Target, a type II toxin-antitoxin system MqsA family antitoxin from Chloroflexota: MKCIICRQAEVIPGLTTVTLERGGLTLVIKGVPARVCPNCGEAYLDEDVSARLLLDAEAMAEAGTLVDVRQFVPA

Starting design, an 80-residue minibinder: HSYRIETVTIDGFPFRLLREEEGELLAAVFFENEEGETLAVLFESREAAERFLERVEKGDDPFQKAMAEAVRIFIEEFLQ

Predicted structure:
Amino acid sequence: MKCIICRQAEVIPGLTTVTLERGGLTLVIKGVPARVCPNCGEAYLDEDVSARLLLDAEAMAEAGTLVDVRQFVPA
Amino acid sequence: HSYRIETVTIDGFPFRLLREEEGELLAAVFFENEEGETLAVLFESREAAERFLERVEKGDDPFQKAMAEAVRIFIEEFLQ
């Protein structure tokens, strides 16, 4: 797949760190599988990976967590 | 305290725009690639979503234009 943003490179499978800042929460999730553009650095996540990250962030925000750093857990 | 999903189709390209209800900011854009796979870009902040729009709207192909329009509509509706 060509990078959708820069159109200059094919994305390659890799791991990325996702940072989400929502309300007062800062969540850093390391080791997230993604397709990453080696030219511009944009990362594209599969649908199920994205849904899990957003659900996790919502649950942490509801619990009143302010900062957390996690490792992504497959499946 | 959850996400809202808005579905838009522009020039035949389907997008799902997922935003935080409390912040009313675009949290993610889901789109289909040429192979029919659904992918997402997650936005770390409101500023990240605005930067994404600025980059994609400079593209000339039909998909980039459609994505830019979908994101632009969403952002403009919540930035007035």
């Amino acid at each position: 797949m060509k990078c959708i943003i820069c159109r200059q490179a094919e994305v390659i499978p890799g791991l990325t760190t996702v940072t989400l800042e929502r309300g007062g929460l800062t969540l850093v999730i390391k080791g997230v599988p993604a397709r990453v553009c080696p030219n511009c650095g944009e990362a594209y996540l599969d649908e199920d990976v994205s849904a899990r990250l957003l659900l996790d962030a919502e649950a942490m925000a509801e619990a009143g967590t302010l900062v957390d750093v996690r490792q992504f857990v497959p499946a | 305290h959850s996400y809202r999903i808005e579905t838009v189709t522009i020039d035949g390209f389907p997008f799902r725009l997922l935003r935080e209800e409390e912040g009313e900011l675009l949290a993610a854009v889901f789109f289909e690639n040429e192979e029919g796979e659904t992918l997402a870009v997650l936005f770390e902040s409101r500023e990240a979503a605005e930067r994404f729009l600025e980059r994609v709207e400079k593209g000339d192909d039909p998909f980039q234009k459609a994505m830019a329009e979908a994101v632009r509509i969403f952002i403009e509706e919540f930035l007035q």

The binder's fourth strand pairs with the target backbone at Leu45 and Glu47. Around this seam, the target offers a hydrophobic patch (Ile4, Ile5, Tyr44), a helix bearing Leu53 and Leu54, and a strand running through Glu21 and Arg22. All structures and binding effects described here are computed, not measured. Each variant is built on, and compared with, the best design so far, called the parent.

What do H1Y and S2K do at the binder's N-terminus? The variant ranks about level with the parent. Tyr1 trades histidine's hydrogen bond to target Glu62 for packing against Arg22 and Glu58, while position 2 loses its backbone hydrogen bond to target Glu58. Gains and losses may cancel, and neither swap is kept.

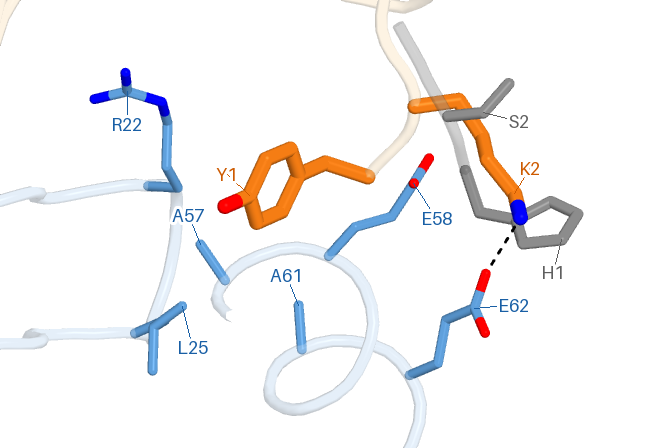
H1Y and S2K near target Arg22, Glu58 and Glu62, with old side chains gray, new ones orange and target residues blue. Only one of the repeated predictions is pictured each time, with dashes for its possible hydrogen bonds; the discussion ignores those that don't recur across predictions.

How does Y3F, in the first strand, fare? The ranking hardly moves, so the parent stays. Without its hydroxyl, the ring still lies against target Leu54 and also meets Glu58, though binder Phe43 loses a backbone hydrogen bond to target Arg22.

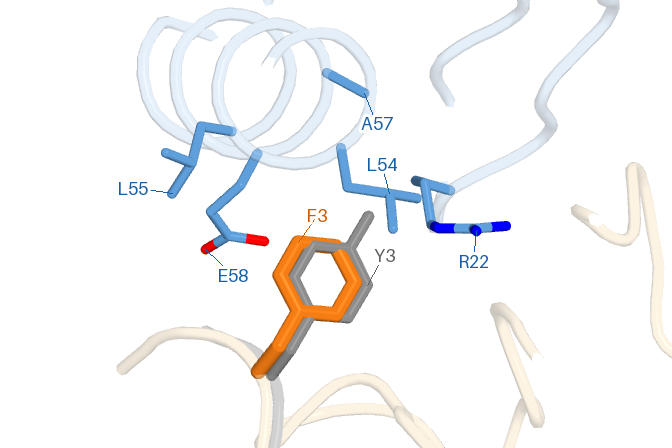
Y3F beside target Arg22, Leu54 and Glu58.

What about E54R and V56L in the first helix? The predicted effect is positive, and this variant becomes the parent. Leu56 rests on target Ile5, as valine did, while Arg54, like the glutamate before it, has no lasting target contact. The longer leucine may fit the hydrophobic patch better, but neither swap can be credited alone.

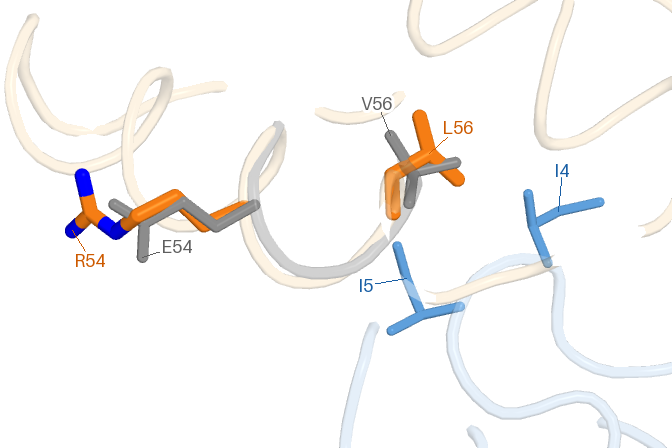
V56L and E54R, with target Ile4 and Ile5.

What comes of pairing H1M with Q64T in the second helix? The predicted effect is neutral, and both are set aside. Binder Met1 leans on target Arg22 and Glu58, replacing a backbone hydrogen bond with Glu62. Binder Gln64 hydrogen-bonds to the backbone of target Ile4 and Ile5, whereas the shorter threonine reaches only Ile4.

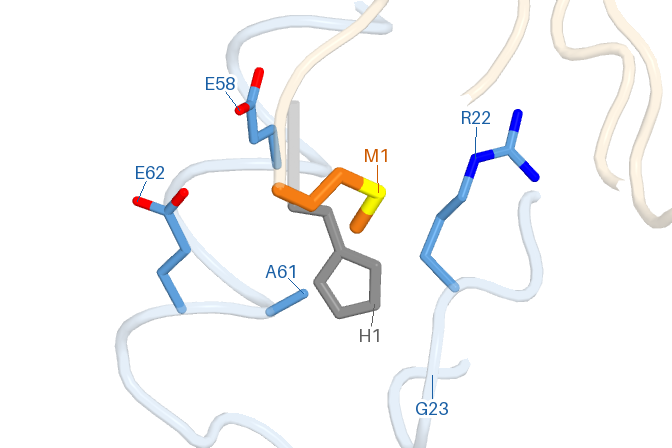
H1M near target Arg22, Glu58 and Glu62.

What happens when Y3E puts an acid in the first strand? The variant ranks much the same and is not kept. In this parent, Tyr3 hydrogen-bonds to target Arg22 and touches Leu54 and Glu58. Glutamate holds none of these contacts, which suggests that the ring is dispensable.

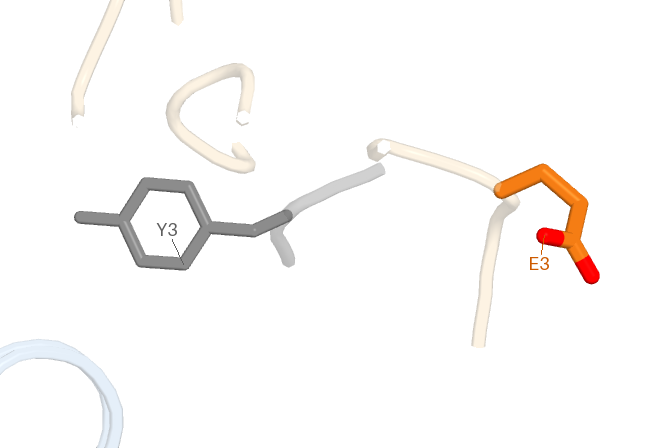
Y3E, with the old binder overlaid on the new pose and no target residue near enough to draw.

How do the loop swaps H1K and L25D compare? They make no appreciable difference, and the parent stands. Lys1 gives up the backbone hydrogen bond with target Glu62, and Asp25 loses leucine's packing against target Arg22. Binder Glu20 now meets that arginine, perhaps compensating.

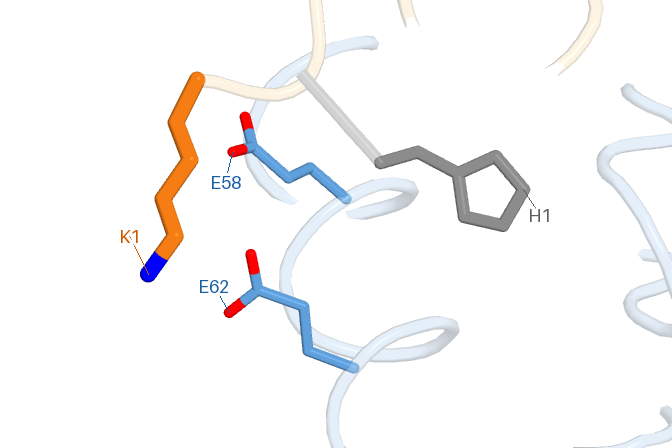
H1K near target Glu58 and Glu62, with the old binder overlaid on the new pose.

What does L39V do in the fourth strand? It ranks worse, so leucine stays. Leu39 spans target Met1 and Arg35, whereas valine touches target Tyr44 instead. Valine generally suits strands, but here it seems unable to fill the space that leucine occupies.

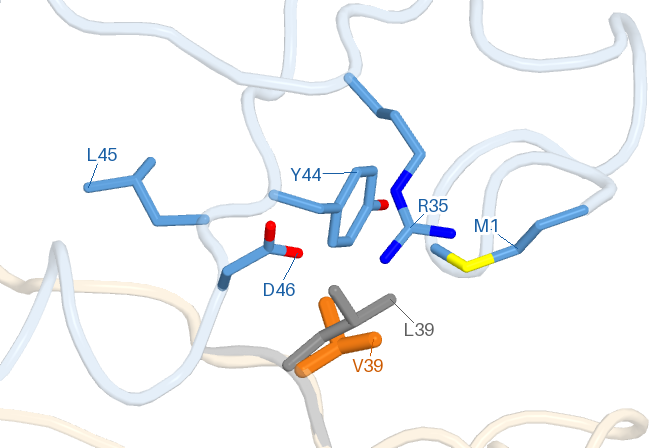
L39V among target Met1, Arg35 and Tyr44.

And L39M, together with Q64S? The predicted effect is negative, and the pair is dropped. Met39 contacts target Arg35, Tyr44 and Leu45 but, like valine, misses Met1. Ser64 loses glutamine's hydrogen bonds to the target backbone. Either change could be responsible, although both variants at position 39 are consistent with a preference for leucine's shape.

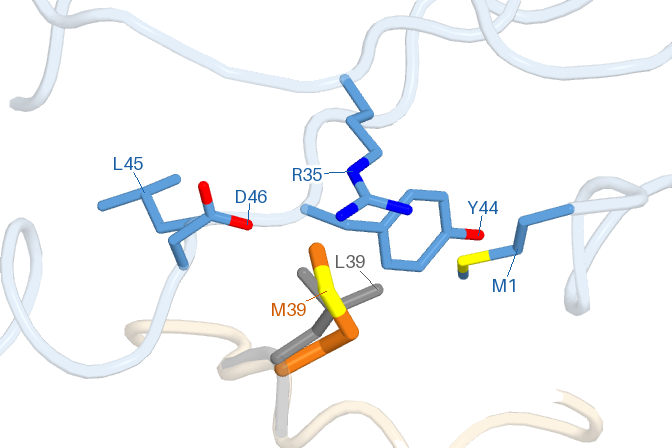
L39M among target Met1, Arg35, Tyr44 and Leu45.

What follows from Q64T and F78I, both in the second helix? This variant ranks better and takes over as parent. Thr64 keeps the hydrogen bond to target Ile4 but not Ile5, and binder Asp61 gains packing against target Arg7. Position 78 has no steady hold on the target before or after. Those changes around Thr64 also appeared alongside H1M without benefit, so the contacts do not explain the gain.

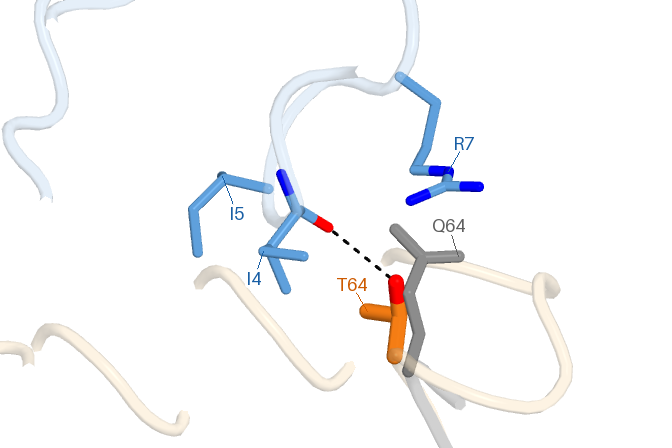
Q64T beside target Ile4, Ile5 and Arg7.

How does the design respond to F31L in the third strand and F43Y in the fourth? It ranks far worse, and both swaps are discarded. In the parent, Phe31 sits against target Ile4 and Tyr44, and Phe43 makes a backbone hydrogen bond to target Arg22. The variant cannot be placed reliably on the target. Losing a broad ring from the hydrophobic patch is a plausible cause, but the added hydroxyl at 43 may also matter.

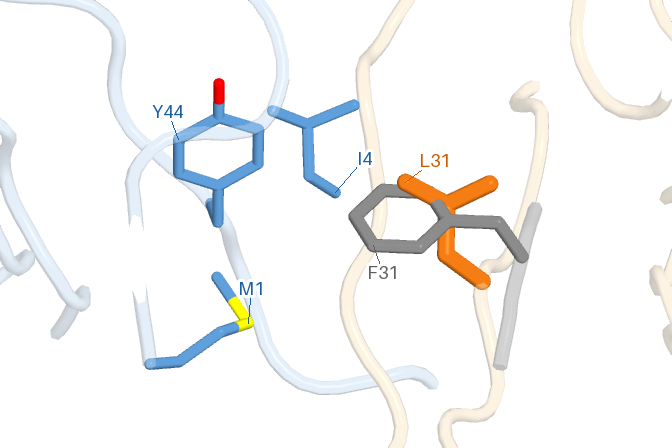
F31L with target Met1, Ile4 and Tyr44.

What is the effect of S45H, in the loop after the fourth strand? It is predicted to be positive, and the swap is carried forward. Serine only grazes target Glu21 and Arg22, while histidine settles against Glu21, probably because its ring reaches farther. Binder Thr38 also regains a backbone hydrogen bond with target Glu47 seen in the starting design.

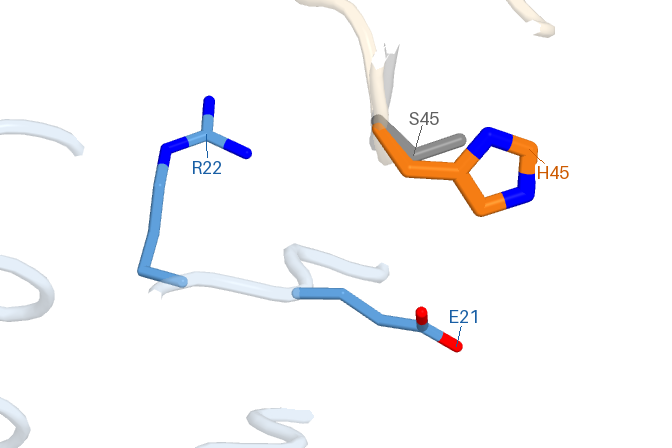
S45H beside target Glu21 and Arg22.

Where do F31Y and L56V leave the design? The predicted effect is strongly negative, so the parent is retained. No dependable pose emerges to compare with Phe31 on target Ile4 and Tyr44, or Leu56 on target Ile5. Because the starting design accommodates Val56, suspicion falls mainly on Tyr31, whose hydroxyl may be costly to bury.

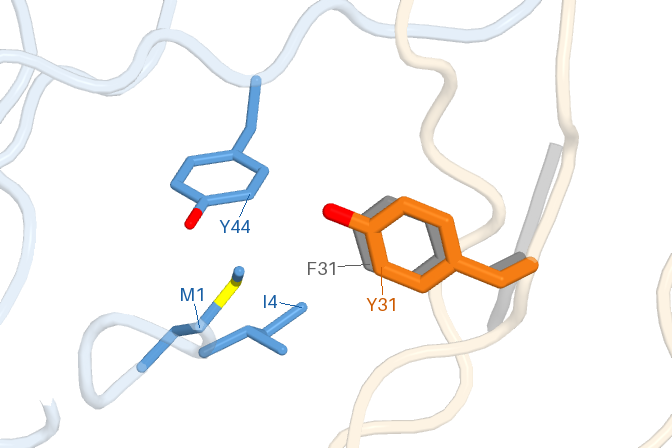
F31Y with target Met1, Ile4 and Tyr44.

What if L18P in the second strand accompanies L56K? The variant ranks far worse and goes no further. Lys56 still touches target Ile5 and adds a hydrogen bond to the backbone of Ile4. Pro18 loses only a glancing contact with target Leu54, but binder Leu42 also leaves that residue, and hydrogen bonds to target Arg22 disappear. Proline, lacking a backbone NH, may distort the sheet, or lysine's charge may suit the hydrophobic patch poorly.

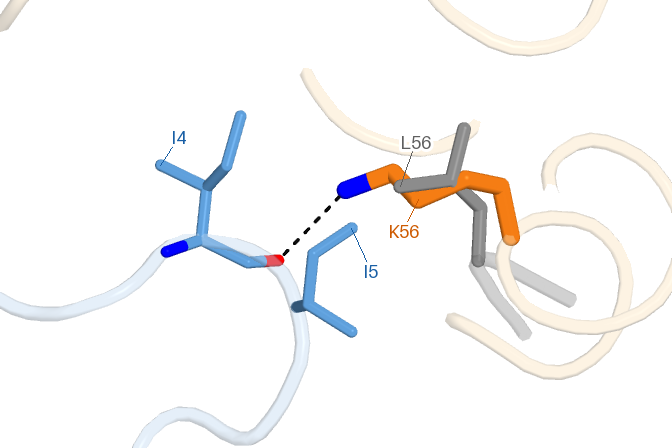
L56K beside target Ile4 and Ile5.

How do F30Y and A40R, in the third and fourth strands, turn out? Their predicted effect is large and negative, and neither is adopted. The binder shifts to a different pose, in which Tyr30 lacks phenylalanine's contacts with target Glu47 and Ser50. Arg40 keeps alanine's backbone pairing with target Leu45, meets Tyr44 and forms a salt bridge with Glu42. The new contacts apparently cannot make up for the rearrangement.

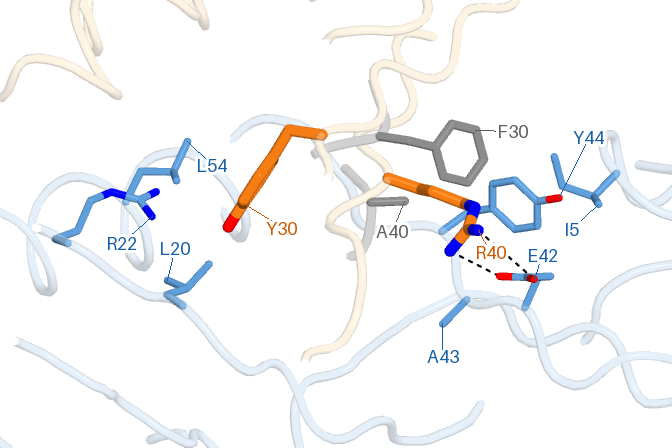
A40R and F30Y with target Glu42, Tyr44 and Leu54, the old binder overlaid on the new pose.

What does R16Y change in the second strand? The design ranks worse, so arginine remains. Arg16 forms a salt bridge with target Glu47, while the uncharged tyrosine finds no stable partner on the target. As the only swap, it points to the value of that charge pair.

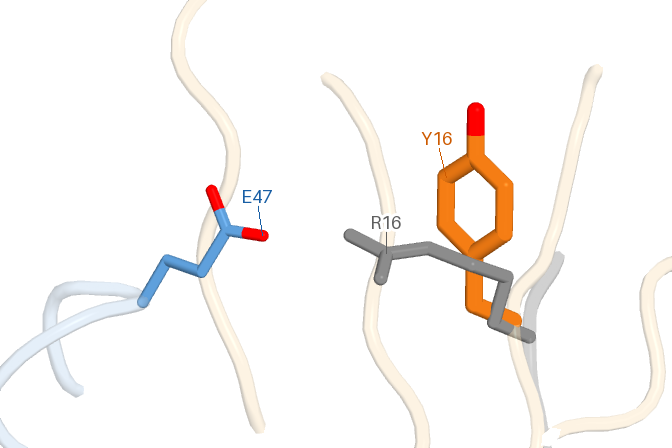
R16Y near target Glu47.

What results from E37W in the fourth strand plus R55K in the first helix? The variant ranks far below the parent and is dropped. Binder Glu37 had a salt bridge with target Arg35, and binder Arg55 had one with target Glu42 while lying against Ile5. Tryptophan removes a charge and lysine alters the reach of another, but without a trustworthy pose the cause is uncertain.

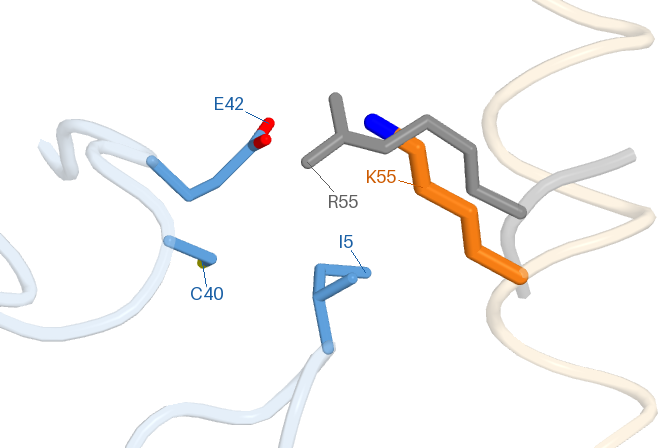
R55K with target Ile5, Cys40 and Glu42.

How do A27F and F31V fare in the third strand? They rank far worse, leaving the parent unchanged. Ala27 only brushes target Arg22 and Leu54, and the variant's placement is too uncertain to read new contacts. Phe27 may crowd its surroundings, and Val31 may be too small to cover target Ile4 and Tyr44.

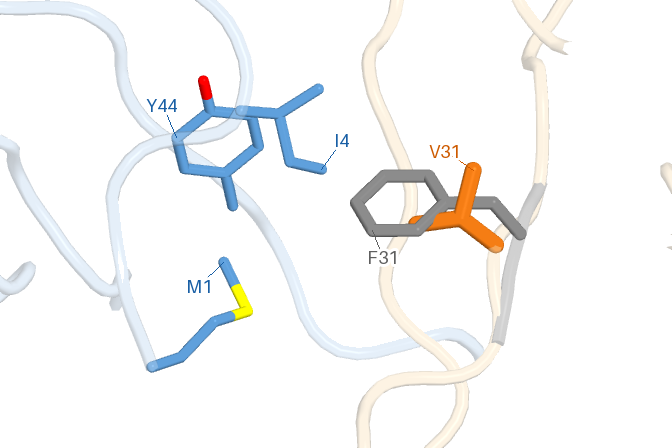
F31V with target Met1, Ile4 and Tyr44.

The best design overall carries S45H, E54R, V56L, Q64T and F78I, and ranks far better than the start: HSYRIETVTIDGFPFRLLREEEGELLAAVFFENEEGETLAVLFEHREAAERFLRRLEKGDDPFTKAMAEAVRIFIEEILQ

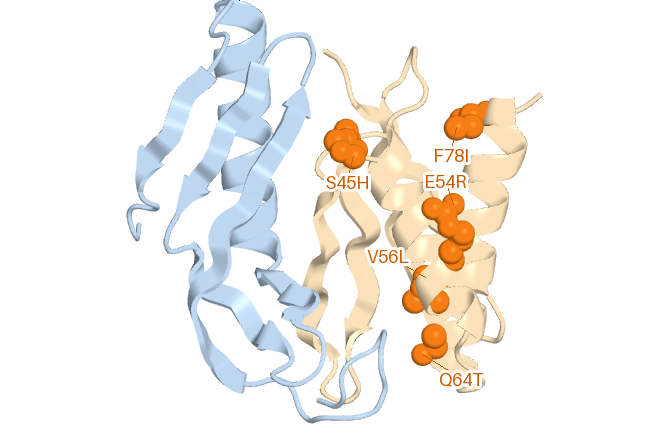
The final complex, with the target pale blue, the binder pale orange and side chains that differ from the start as orange spheres.

For this target, the predictions favor a binder that pairs its backbone at positions 38, 40 and 44 with target Glu47, Leu45 and Glu21, flanked by well-fitted hydrophobic side chains. These are Phe31 on target Ile4 and Tyr44, Leu39 on target Met1 and Arg35, Leu56 on target Ile5, and Phe30 and Leu42 along the target helix. They also favor His45 against target Glu21 and Arg16 opposite target Glu47, with the salt bridges of binder Glu37, Arg55 and Asp61 left in place. Binder positions 1 to 3 and 25 appear tolerant.

The predictions argue against valine at 39 and against losing the charge at 16. With less certainty, because these swaps came in pairs, they also disfavor replacing Phe31, putting proline in the sheet or a charge at 56, and adding bulk at 27, 37 or 40.